# Nanobody variants against a bacterial acyl carrier protein

Target, bacterial acyl carrier protein: MNSIQNDVRNFVAENFLFGEDPASLHNDDSFLETGIIDSTGVLELVAFIEDHYDVAVDDDELVPENLDSIDRLITFIESKLKELA

Starting nanobody, numbered sequentially along the chain: EVQLLESGGGEVQPGGSLRLSCAASGFTFSSYAMSWYRQAPGKQREWVSTIISDGLTLYAESVKGRFTISRDNAKNTLYLQMSSLRAEDTAVYYCATADPSGPEREWVFIKYWGQGTLVTVKP

Predicted starting complex, target first:
């Protein structure tokens, strides 16, 4: 559980927070409202999830409820991993 | 230049219905996903629903079964039919679309917004 948060925060920081302090990104911050992830960044985020966790993300799962914050990503990844177990 | 103009907001009693419209211009409307978002006072903007160019509809869990998204490509107009409205549905509702030049499947993150239309559900 803690490793999912670390993985997600590291990926976001490395790919979208150029020049900014990673500690300034709070887990409940909206990616949309902060603007840190744009339209091309969504594809990179989905690819990270699919590759890193060996899960499939369906088109109907590409919604902000699943993707728009660190907390939402953690919850979504946990649900996908539970389906595999 | 992309322009989105919402209308149809107003006051309604709990359990009531409203239909929102969004007039779109400046892009090939039929080729792009369209979304509704909402923002309640003091909260961040919240995704409500998306309709994709092929007609697939997606809904937030809080609105499934009560809201219906639709589009009229001949009129370049997006709609949201809201029913069984509750106090927690009170918000400014925004029409939205992603970057029209972006790749497919990028409807999740929005580049263009309308100015919003207010929906108030009174006790």
């Amino acid at each position: 559980m803690n490793s999912i948060q670390n993985d997600v925060r590291n990926f976001v920081a490395e790919n979208f927070l150029f020049g900014e302090d990673p500690a300034s990104l709070h887990n409940d911050d909206s990616f949309l409202e902060t603007g840190i992830i744009d339209s091309t960044g969504v594809l990179e985020l989905v690819a990270f999830i699919e590759d890193h966790y060996d899960v499939a993300v369906d088109d109907d799962e590409l919604v902000p409820e699943n993707l728009d914050s660190i907390d939402r990503l953690i919850t979504f990844i946990e649900s996908k991993l539970k389906e595999l177990a | 230049e992309v322009q989105l103009l919402e209308s149809g907001g107003g006051e309604v009693q709990p359990g009531g219905s409203l239909r929102l419209s969004c007039a779109a211009s400046g892009f090939t409307f039929s080729s792009y996903a369209m979304s509704w978002y909402r923002q309640a006072p003091g909260k961040q903007r919240e995704w409500v629903s998306t309709i994709i160019s092929d007609g697939l509809t997606l809904y937030a869990e809080s609105v499934k079964g009560r809201f219906t998204i639709s589009r009229d490509n001949a009129k370049n107009t997006l709609y949201l039919q809201m029913s069984s409205l509750r106090a927690e549905d009170t918000a400014v509702y925004y029409c939205a679309t992603a970057d029209p030049s972006g790749p497919e499947r990028e409807w999740v993150f929005i580049k263009y917004w309308g100015q919003g239309t207010l929906v108030t559900v009174k006790p």

All structures and binding outcomes described here are computed, not measured.

## 1. What does Leu58→Gly do in the nanobody's CDR2?

It is predicted to weaken binding. Leu58 rests against the target's Asp60 and Val63, whereas the glycine variant cannot be placed reliably on the target. Glycine has no side chain, so the likely cost is lost nonpolar cover over Val63. The starting design remains the template, the best design so far, on which each step is built and against which it is judged.

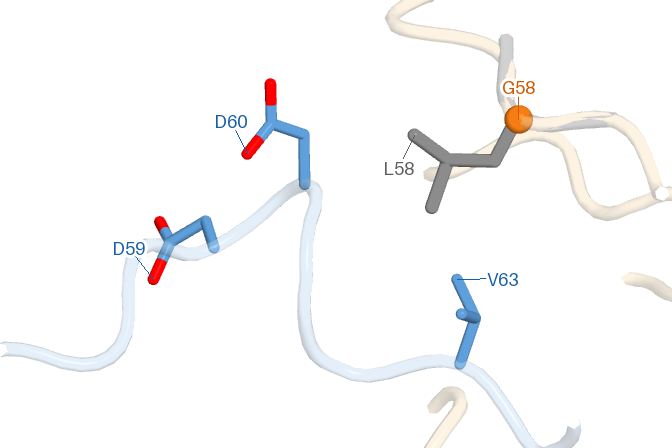
Leu58→Gly laid onto the template's pose, with the old side chain gray, the new residue orange, and target residues Asp59, Asp60 and Val63 blue. Dashes in these pictures mark polar contacts in a single prediction; the description keeps to bonds found in a majority of the models.

## 2. How does Leu58→Val fare together with Glu106→Arg in CDR3?

Predicted binding weakens. In the template, Glu106 hydrogen-bonds to the target's Ser39 and lies against Leu43, both in a helix. The variant has no dependable pose. Valine may fall short of the target's Val63, or arginine may be too long for its site, but the two effects cannot be separated.

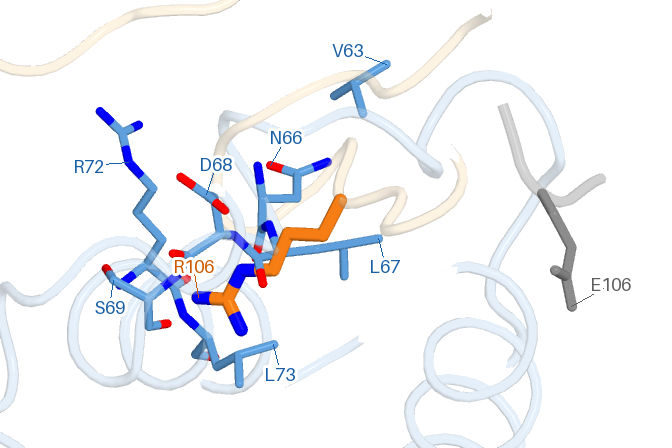
Glu106→Arg laid onto the template's pose, with target residues including Val63, Leu67 and Asp68.

## 3. What follows from Glu106→Leu and Phe109→Trp, both in CDR3?

The pair is predicted to weaken binding. Phe109 sits in a hydrophobic patch formed by the target's Phe31, Leu32, Ile37 and Val42. Tryptophan may crowd that patch, and leucine cannot hydrogen-bond to the target's Ser39. Both explanations are inferences, since the variant's placement is uncertain.

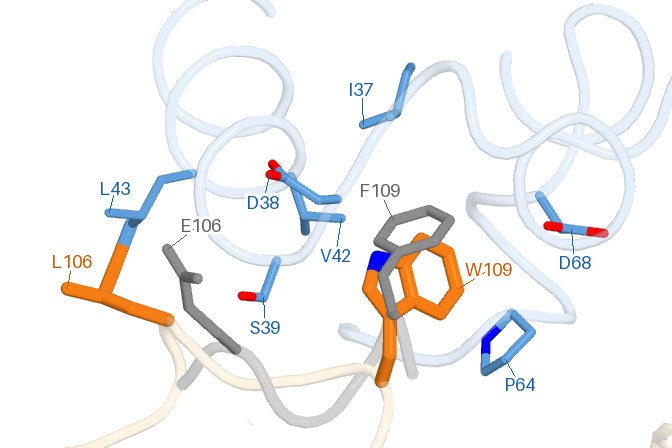
Phe109→Trp and Glu106→Leu, with target residues including Ile37, Ser39, Val42 and Leu43.

## 4. What if Leu58→Asn accompanies Glu106→Tyr?

Weaker binding is expected, and no clear binding arrangement emerges. Asparagine puts a polar amide where leucine met the target's Val63, while tyrosine brings a bulky ring to the site beside the target's Ser39. Either could be responsible.

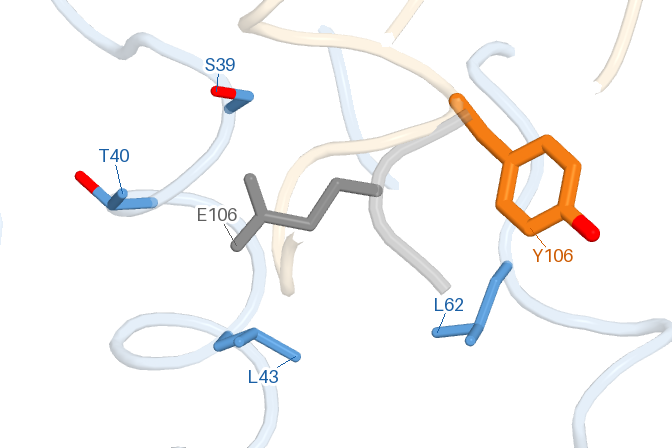
Glu106→Tyr superimposed on the template's pose, with target residues Ser39, Thr40, Leu43 and Leu62.

## 5. What does Leu58→Phe do on its own?

This mutation is predicted to weaken binding. Phenylalanine is hydrophobic like leucine, so that property alone seems insufficient beside the target's Asp60 and Val63. A broad, rigid ring may fit poorly there, though the modelled complex is too uncertain to show it.

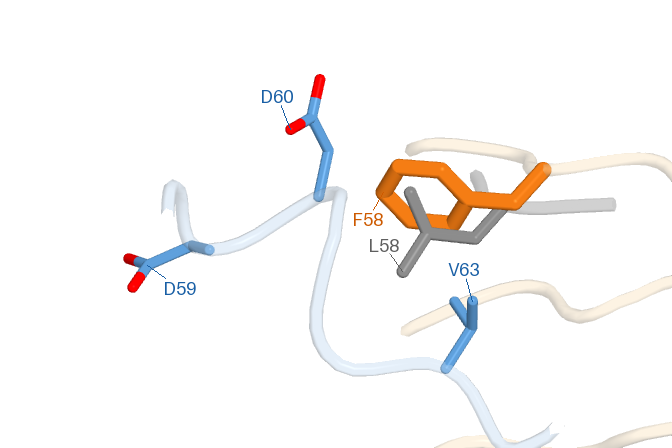
Leu58→Phe, with target residues Asp59, Asp60 and Val63.

## 6. How does Ser101→Asp in CDR3 compare with the template?

Predicted binding stays about the same. Neither serine nor aspartate keeps a lasting contact with the target, which probably explains why an extra negative charge is tolerated against this acidic protein. The mutation is not carried forward.

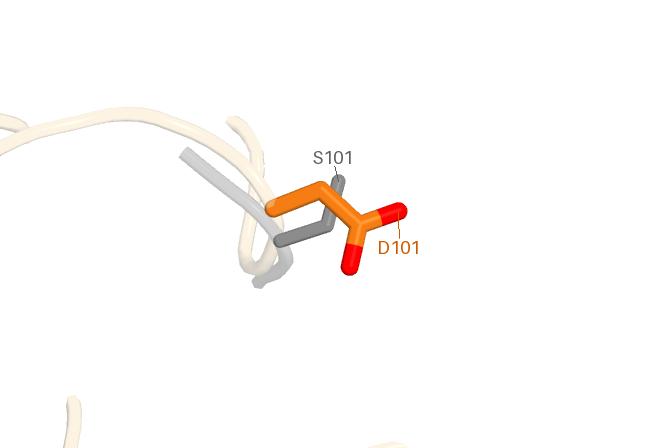
Ser101→Asp, with no target residue near enough to draw.

## 7. What is the effect of Arg105→Lys in CDR3?

The swap weakens computed binding. Arg105 forms a salt bridge with the target's Asp59 and leans on Leu62, while the lysine variant has no settled position. Lysine keeps the charge, so the result suggests that arginine's reach, or the hydrogen bonding of its flat guanidinium group, also matters.

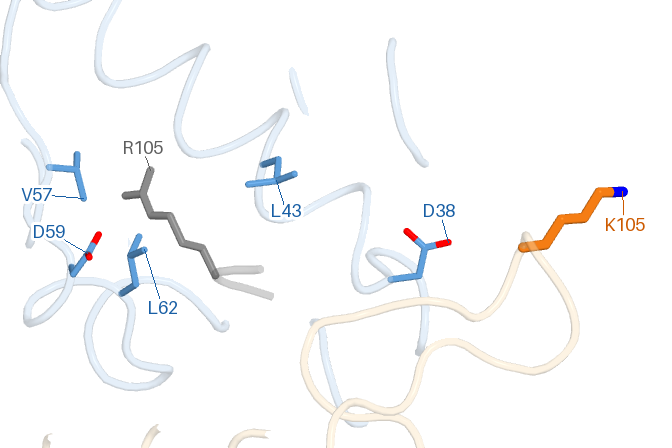
Arg105→Lys laid onto the template's pose, with target residues including Val57, Asp59 and Leu62.

## 8. What happens when Leu58→Phe is paired with Glu106→Leu?

Binding is predicted to weaken, and the new contacts cannot be read reliably. Phenylalanine at 58 is unfavorable alone in step 5. Leucine at 106, which gives up the hydrogen bond to the target's Ser39, does not rescue it, though its own effect is unknown.

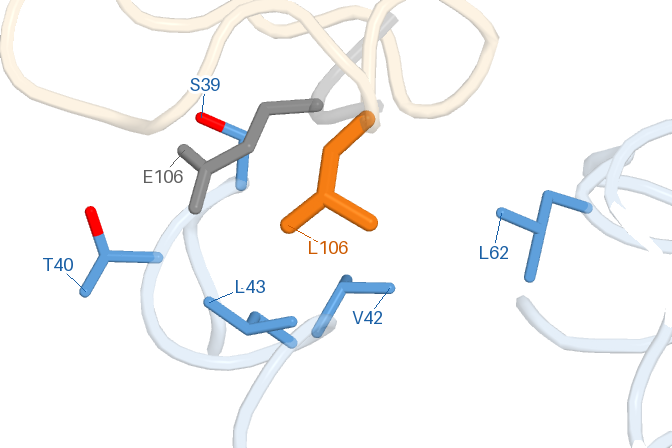
Glu106→Leu, with target residues including Ser39, Thr40 and Leu43.

## 9. What comes of Leu58→Met with Glu106→Asn?

Together they are predicted to strengthen binding, and both enter the template. Met58 keeps leucine's contacts with the target's Asp60 and Val63. Asn106 still touches the target's Ser39, without glutamate's hydrogen bond or its contact with Leu43. Elsewhere, the binder's Leu56 now meets the target's Asp59, and the binder's Pro103 meets the target's Thr40.

Flexible, unbranched methionine may follow the surface more closely, and asparagine removes a negative charge facing an acidic protein. Neither mutation is tested alone, so the gain belongs to the pair.

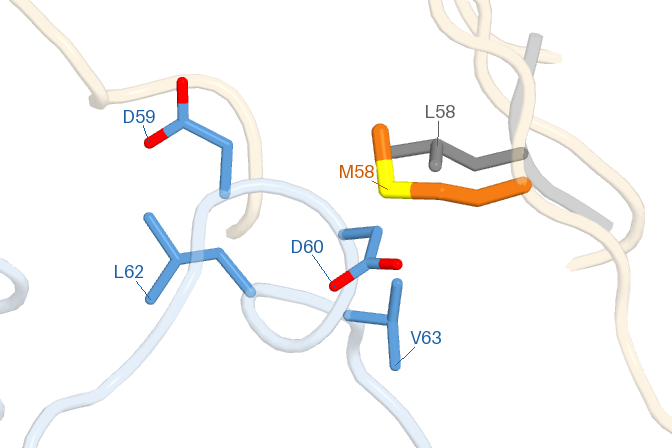
Leu58→Met, with target residues Asp59, Asp60, Leu62 and Val63.

## 10. How do Pro103→Asp and Ile110→Pro in CDR3 affect the design?

They are predicted to strengthen binding greatly, and both are carried forward. Pro103 lies against the target's Thr40 and Leu43, whereas Asp103 has no persistent partner. Position 110 only grazes the target's Leu32, before and after. These contacts do not explain the gain. Because proline restricts the backbone, removing one and adding another may favor a loop shape that suits the target.

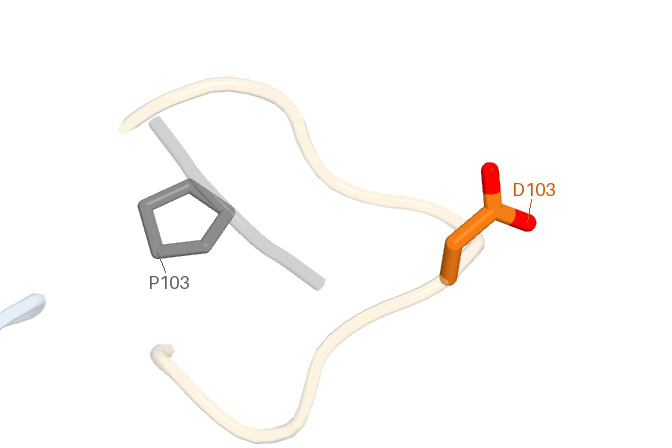
Pro103→Asp, with the old binder laid onto the new pose and no target residue close enough to draw.

## 11. What results from Leu56→Gln in CDR2 plus Phe109→Ile?

Predicted binding falls sharply. In the template, Leu56 lies across the target's Asp59 and Asp60, and Phe109 touches the target's Asp68 as well as the hydrophobic patch. The variant cannot be positioned with confidence. Polar glutamine may pack less well, and isoleucine may leave part of the ring's space empty.

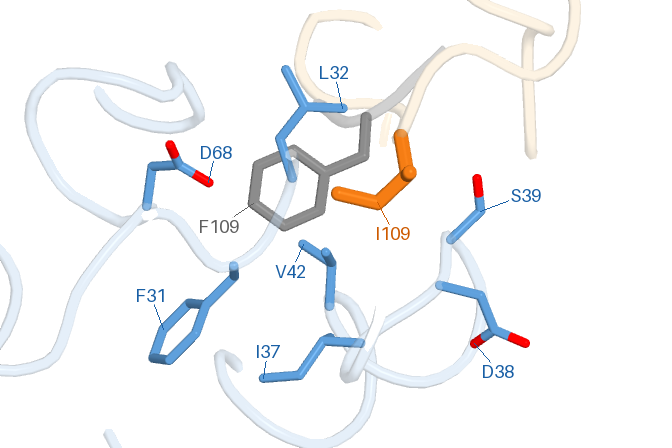
Phe109→Ile, with target residues including Phe31, Leu32, Ile37 and Val42.

## 12. What does Trp107→Arg do in CDR3?

It is expected to weaken binding. Trp107 rests on the target's Asp59 and Leu62 and hydrogen-bonds to the Leu62 backbone. Arg107 still touches Leu62 but bonds to the Asp59 backbone instead.

The binder's Arg105 meanwhile loses its salt bridge to Asp59 and the hydrogen bond it makes in the template to the target's Val57 backbone, and gains contact with the target's Leu43. A second positive charge thus seems to displace one that is already well placed.

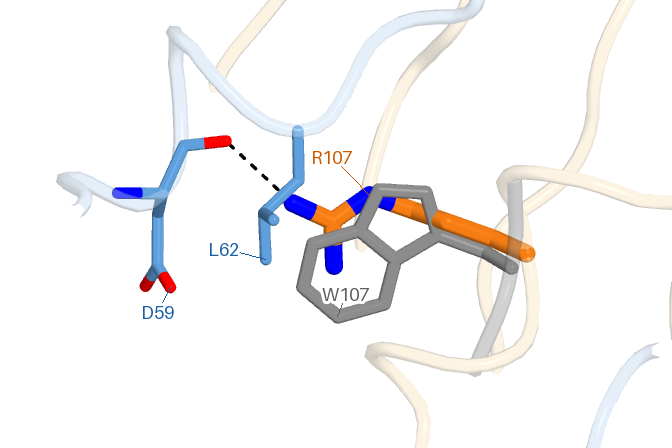
Trp107→Arg, with target residues Asp59 and Leu62.

## 13. How does the design respond to Arg105→His and Phe109→Met?

Modelled binding becomes much weaker. His105 keeps contact with the target's Leu62, but offers Asp59 a hydrogen bond in place of a salt bridge and no longer bonds to the Val57 backbone. Met109 retains the target's Leu32 and Val42, trading Phe31, Ile37 and Asp68 for Asp38 and Ser39. The binder's Leu56 and Trp107 also lose touch with Asp59. Poorer charge pairing and a less well filled patch may both contribute.

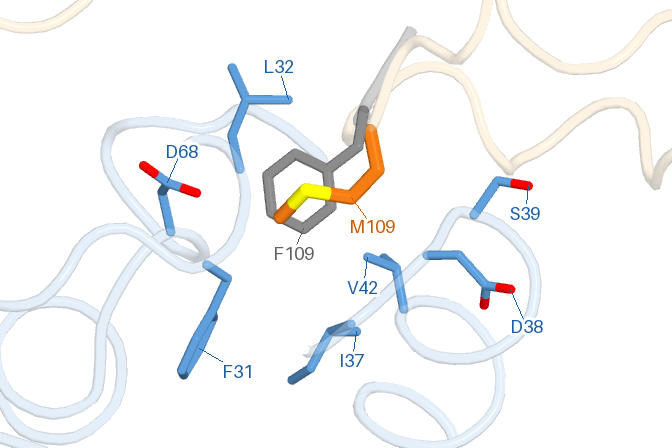
Phe109→Met, with target residues including Phe31, Leu32, Ile37, Asp38 and Ser39.

## 14. What if Trp107→Lys is combined with Phe109→Leu?

The combination is predicted to weaken binding severely and yields no trustworthy pose. It removes the aromatic rings that cover the target's Leu62 and the patch around Phe31. Lysine and leucine probably cannot supply those broad surfaces, though each one's share of the loss is unknown.

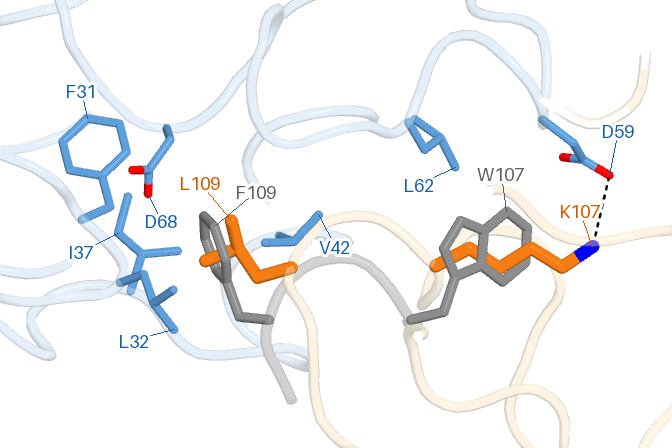
Phe109→Leu and Trp107→Lys, with target residues including Phe31, Ile37, Asp59 and Leu62.

## 15. What is the outcome of Leu56→Phe with Pro110→Asn?

A large loss of binding is predicted, and the variant's position is unresolved. A ring may be too bulky where Leu56 meets the target's Asp59 and Asp60. Pro110 merely brushes the target's Leu32, so any cost of replacing it more likely comes from a looser CDR3 backbone.

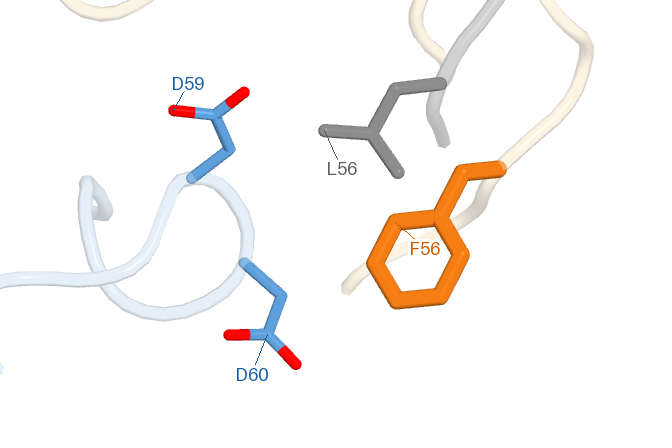
Leu56→Phe, with target residues Asp59 and Asp60.

## 16. How do Met58→Tyr in CDR2 and Val108→Leu in CDR3 fare?

They are predicted to weaken binding greatly. Tyr58 keeps contact with the target's Asp60 and Val63. Val108 nestles among the target's Val42, Leu62, Val63, Pro64 and Leu67, but the larger Leu108 loses Leu62 and Leu67.

The binder's Leu56 also leaves the target's Asp59 and Asp60, and Arg105 loses its bond to the target's Val57. Framework Gln44 gains hydrogen bonds to the target's backbone at Asp28 and Ser30. Extra bulk at either mutated site may tilt the nanobody, and the new bonds evidently do not compensate.

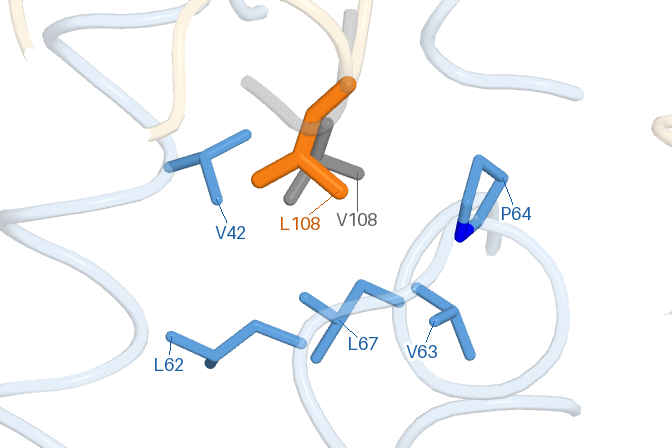
Val108→Leu, with target residues Val42, Leu62, Val63, Pro64 and Leu67.

## 17. What does Ser53→Thr do in CDR2?

It is predicted to strengthen binding and joins the template. Neither residue touches the target consistently, so direct contacts do not account for the result. Threonine's extra methyl group might steady the loop that carries the binder's Leu56 and Met58.

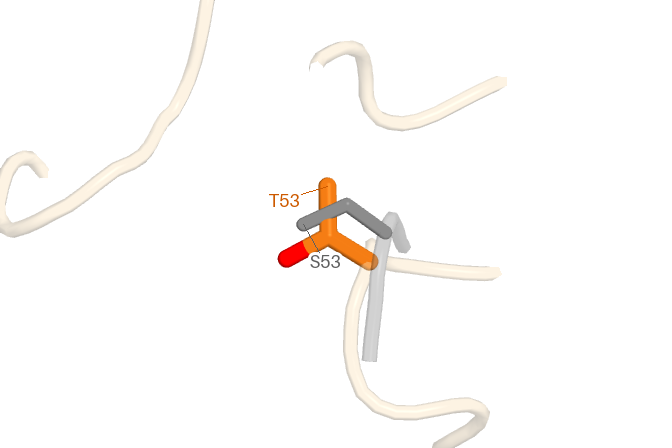
Ser53→Thr, with no target residue within drawing range.

## 18. What is the effect of Phe109→Glu alone?

Computed binding weakens drastically. The template's ring contacts the target's Phe31, Leu32, Ile37 and Val42, along with Asp38 and Asp68. Glutamate would put a negative charge among nonpolar groups and close to these acids. That mismatch is the likely cause, although there is no reliable pose to confirm it.

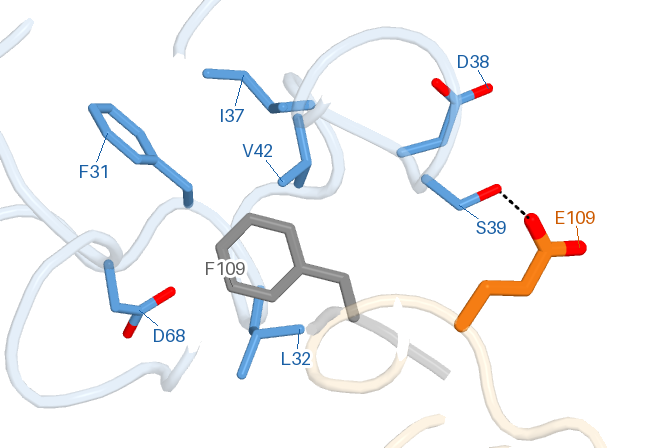
Phe109→Glu, with target residues including Phe31, Ile37, Asp38 and Asp68.

## 19. What happens with Arg105→Phe and Val108→Trp?

Much weaker binding is predicted, with no convincing placement on the target. In the template, Arg105 forms salt bridges with the target's Glu50 and Asp59 and bonds to the Val57 backbone, none of which a phenylalanine side chain can do. Tryptophan is also probably too large for the hydrophobic site that holds Val108. The template is kept.

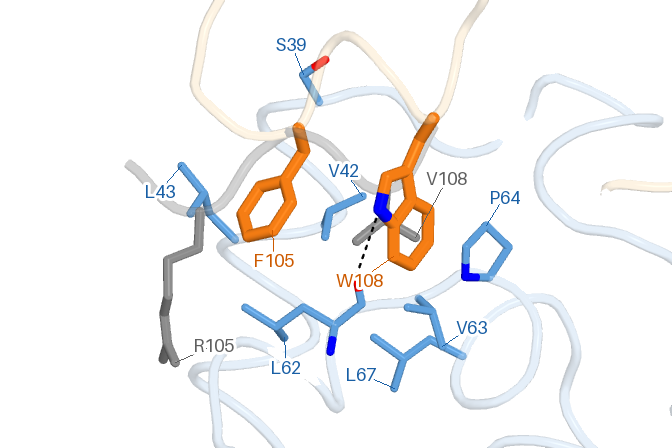
Val108→Trp and Arg105→Phe, with target residues including Val42, Leu43, Leu62 and Leu67.

## The resulting design and what the target favors

The best design of the series is the template from step 17: EVQLLESGGGEVQPGGSLRLSCAASGFTFSSYAMSWYRQAPGKQREWVSTIITDGLTMYAESVKGRFTISRDNAKNTLYLQMSSLRAEDTAVYYCATADPSGDERNWVFPKYWGQGTLVTVKP

It carries Ser53→Thr, Leu58→Met, Pro103→Asp, Glu106→Asn and Ile110→Pro. It is predicted to bind far more strongly than the start, and its interface is modelled with confidence.

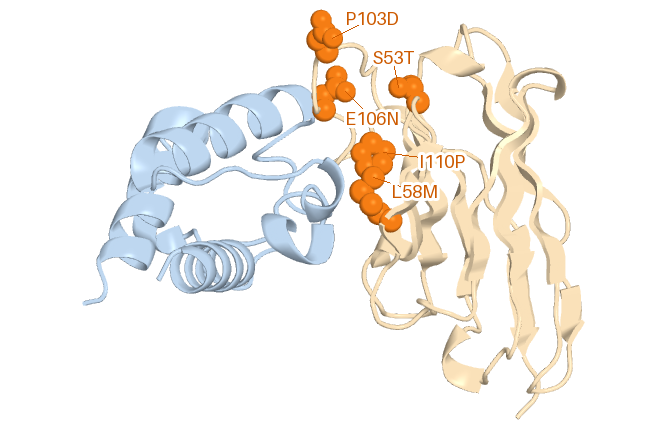
The whole final complex, with the target pale blue, the binder pale orange and the side chains that differ from the start as orange spheres.

The predictions favor a CDR3 that fits the target's hydrophobic surface closely and pairs with the acids beside it. That means phenylalanine at 109 for the patch around the target's Phe31 and Ile37, and compact valine at 108 between its Val42 and Leu67. Tryptophan at 107 covers the target's Leu62 and bonds to its backbone, while arginine at 105 reaches Glu50 and Asp59.

Around this core, the favored design has nonpolar, nonaromatic Leu56 and Met58 over the target's Asp59, Asp60 and Val63, and small, neutral Asn106 beside its Ser39. In the framework, Tyr37 and Trp113 meet the target's Leu32, Gln44 and Arg45 engage its Glu33, and Trp47 covers its Val63 to Glu65. Thr53 and the Asp103 and Pro110 pair are also favored despite little direct contact, perhaps through loop shape.

The predictions argue against glycine or phenylalanine at 58, lysine at 105, arginine at 107 and a negative charge at 109. Larger residues at 108, replacements for Leu56 and other hydrophobic residues at 109 also look best avoided, although that evidence comes only from paired mutations.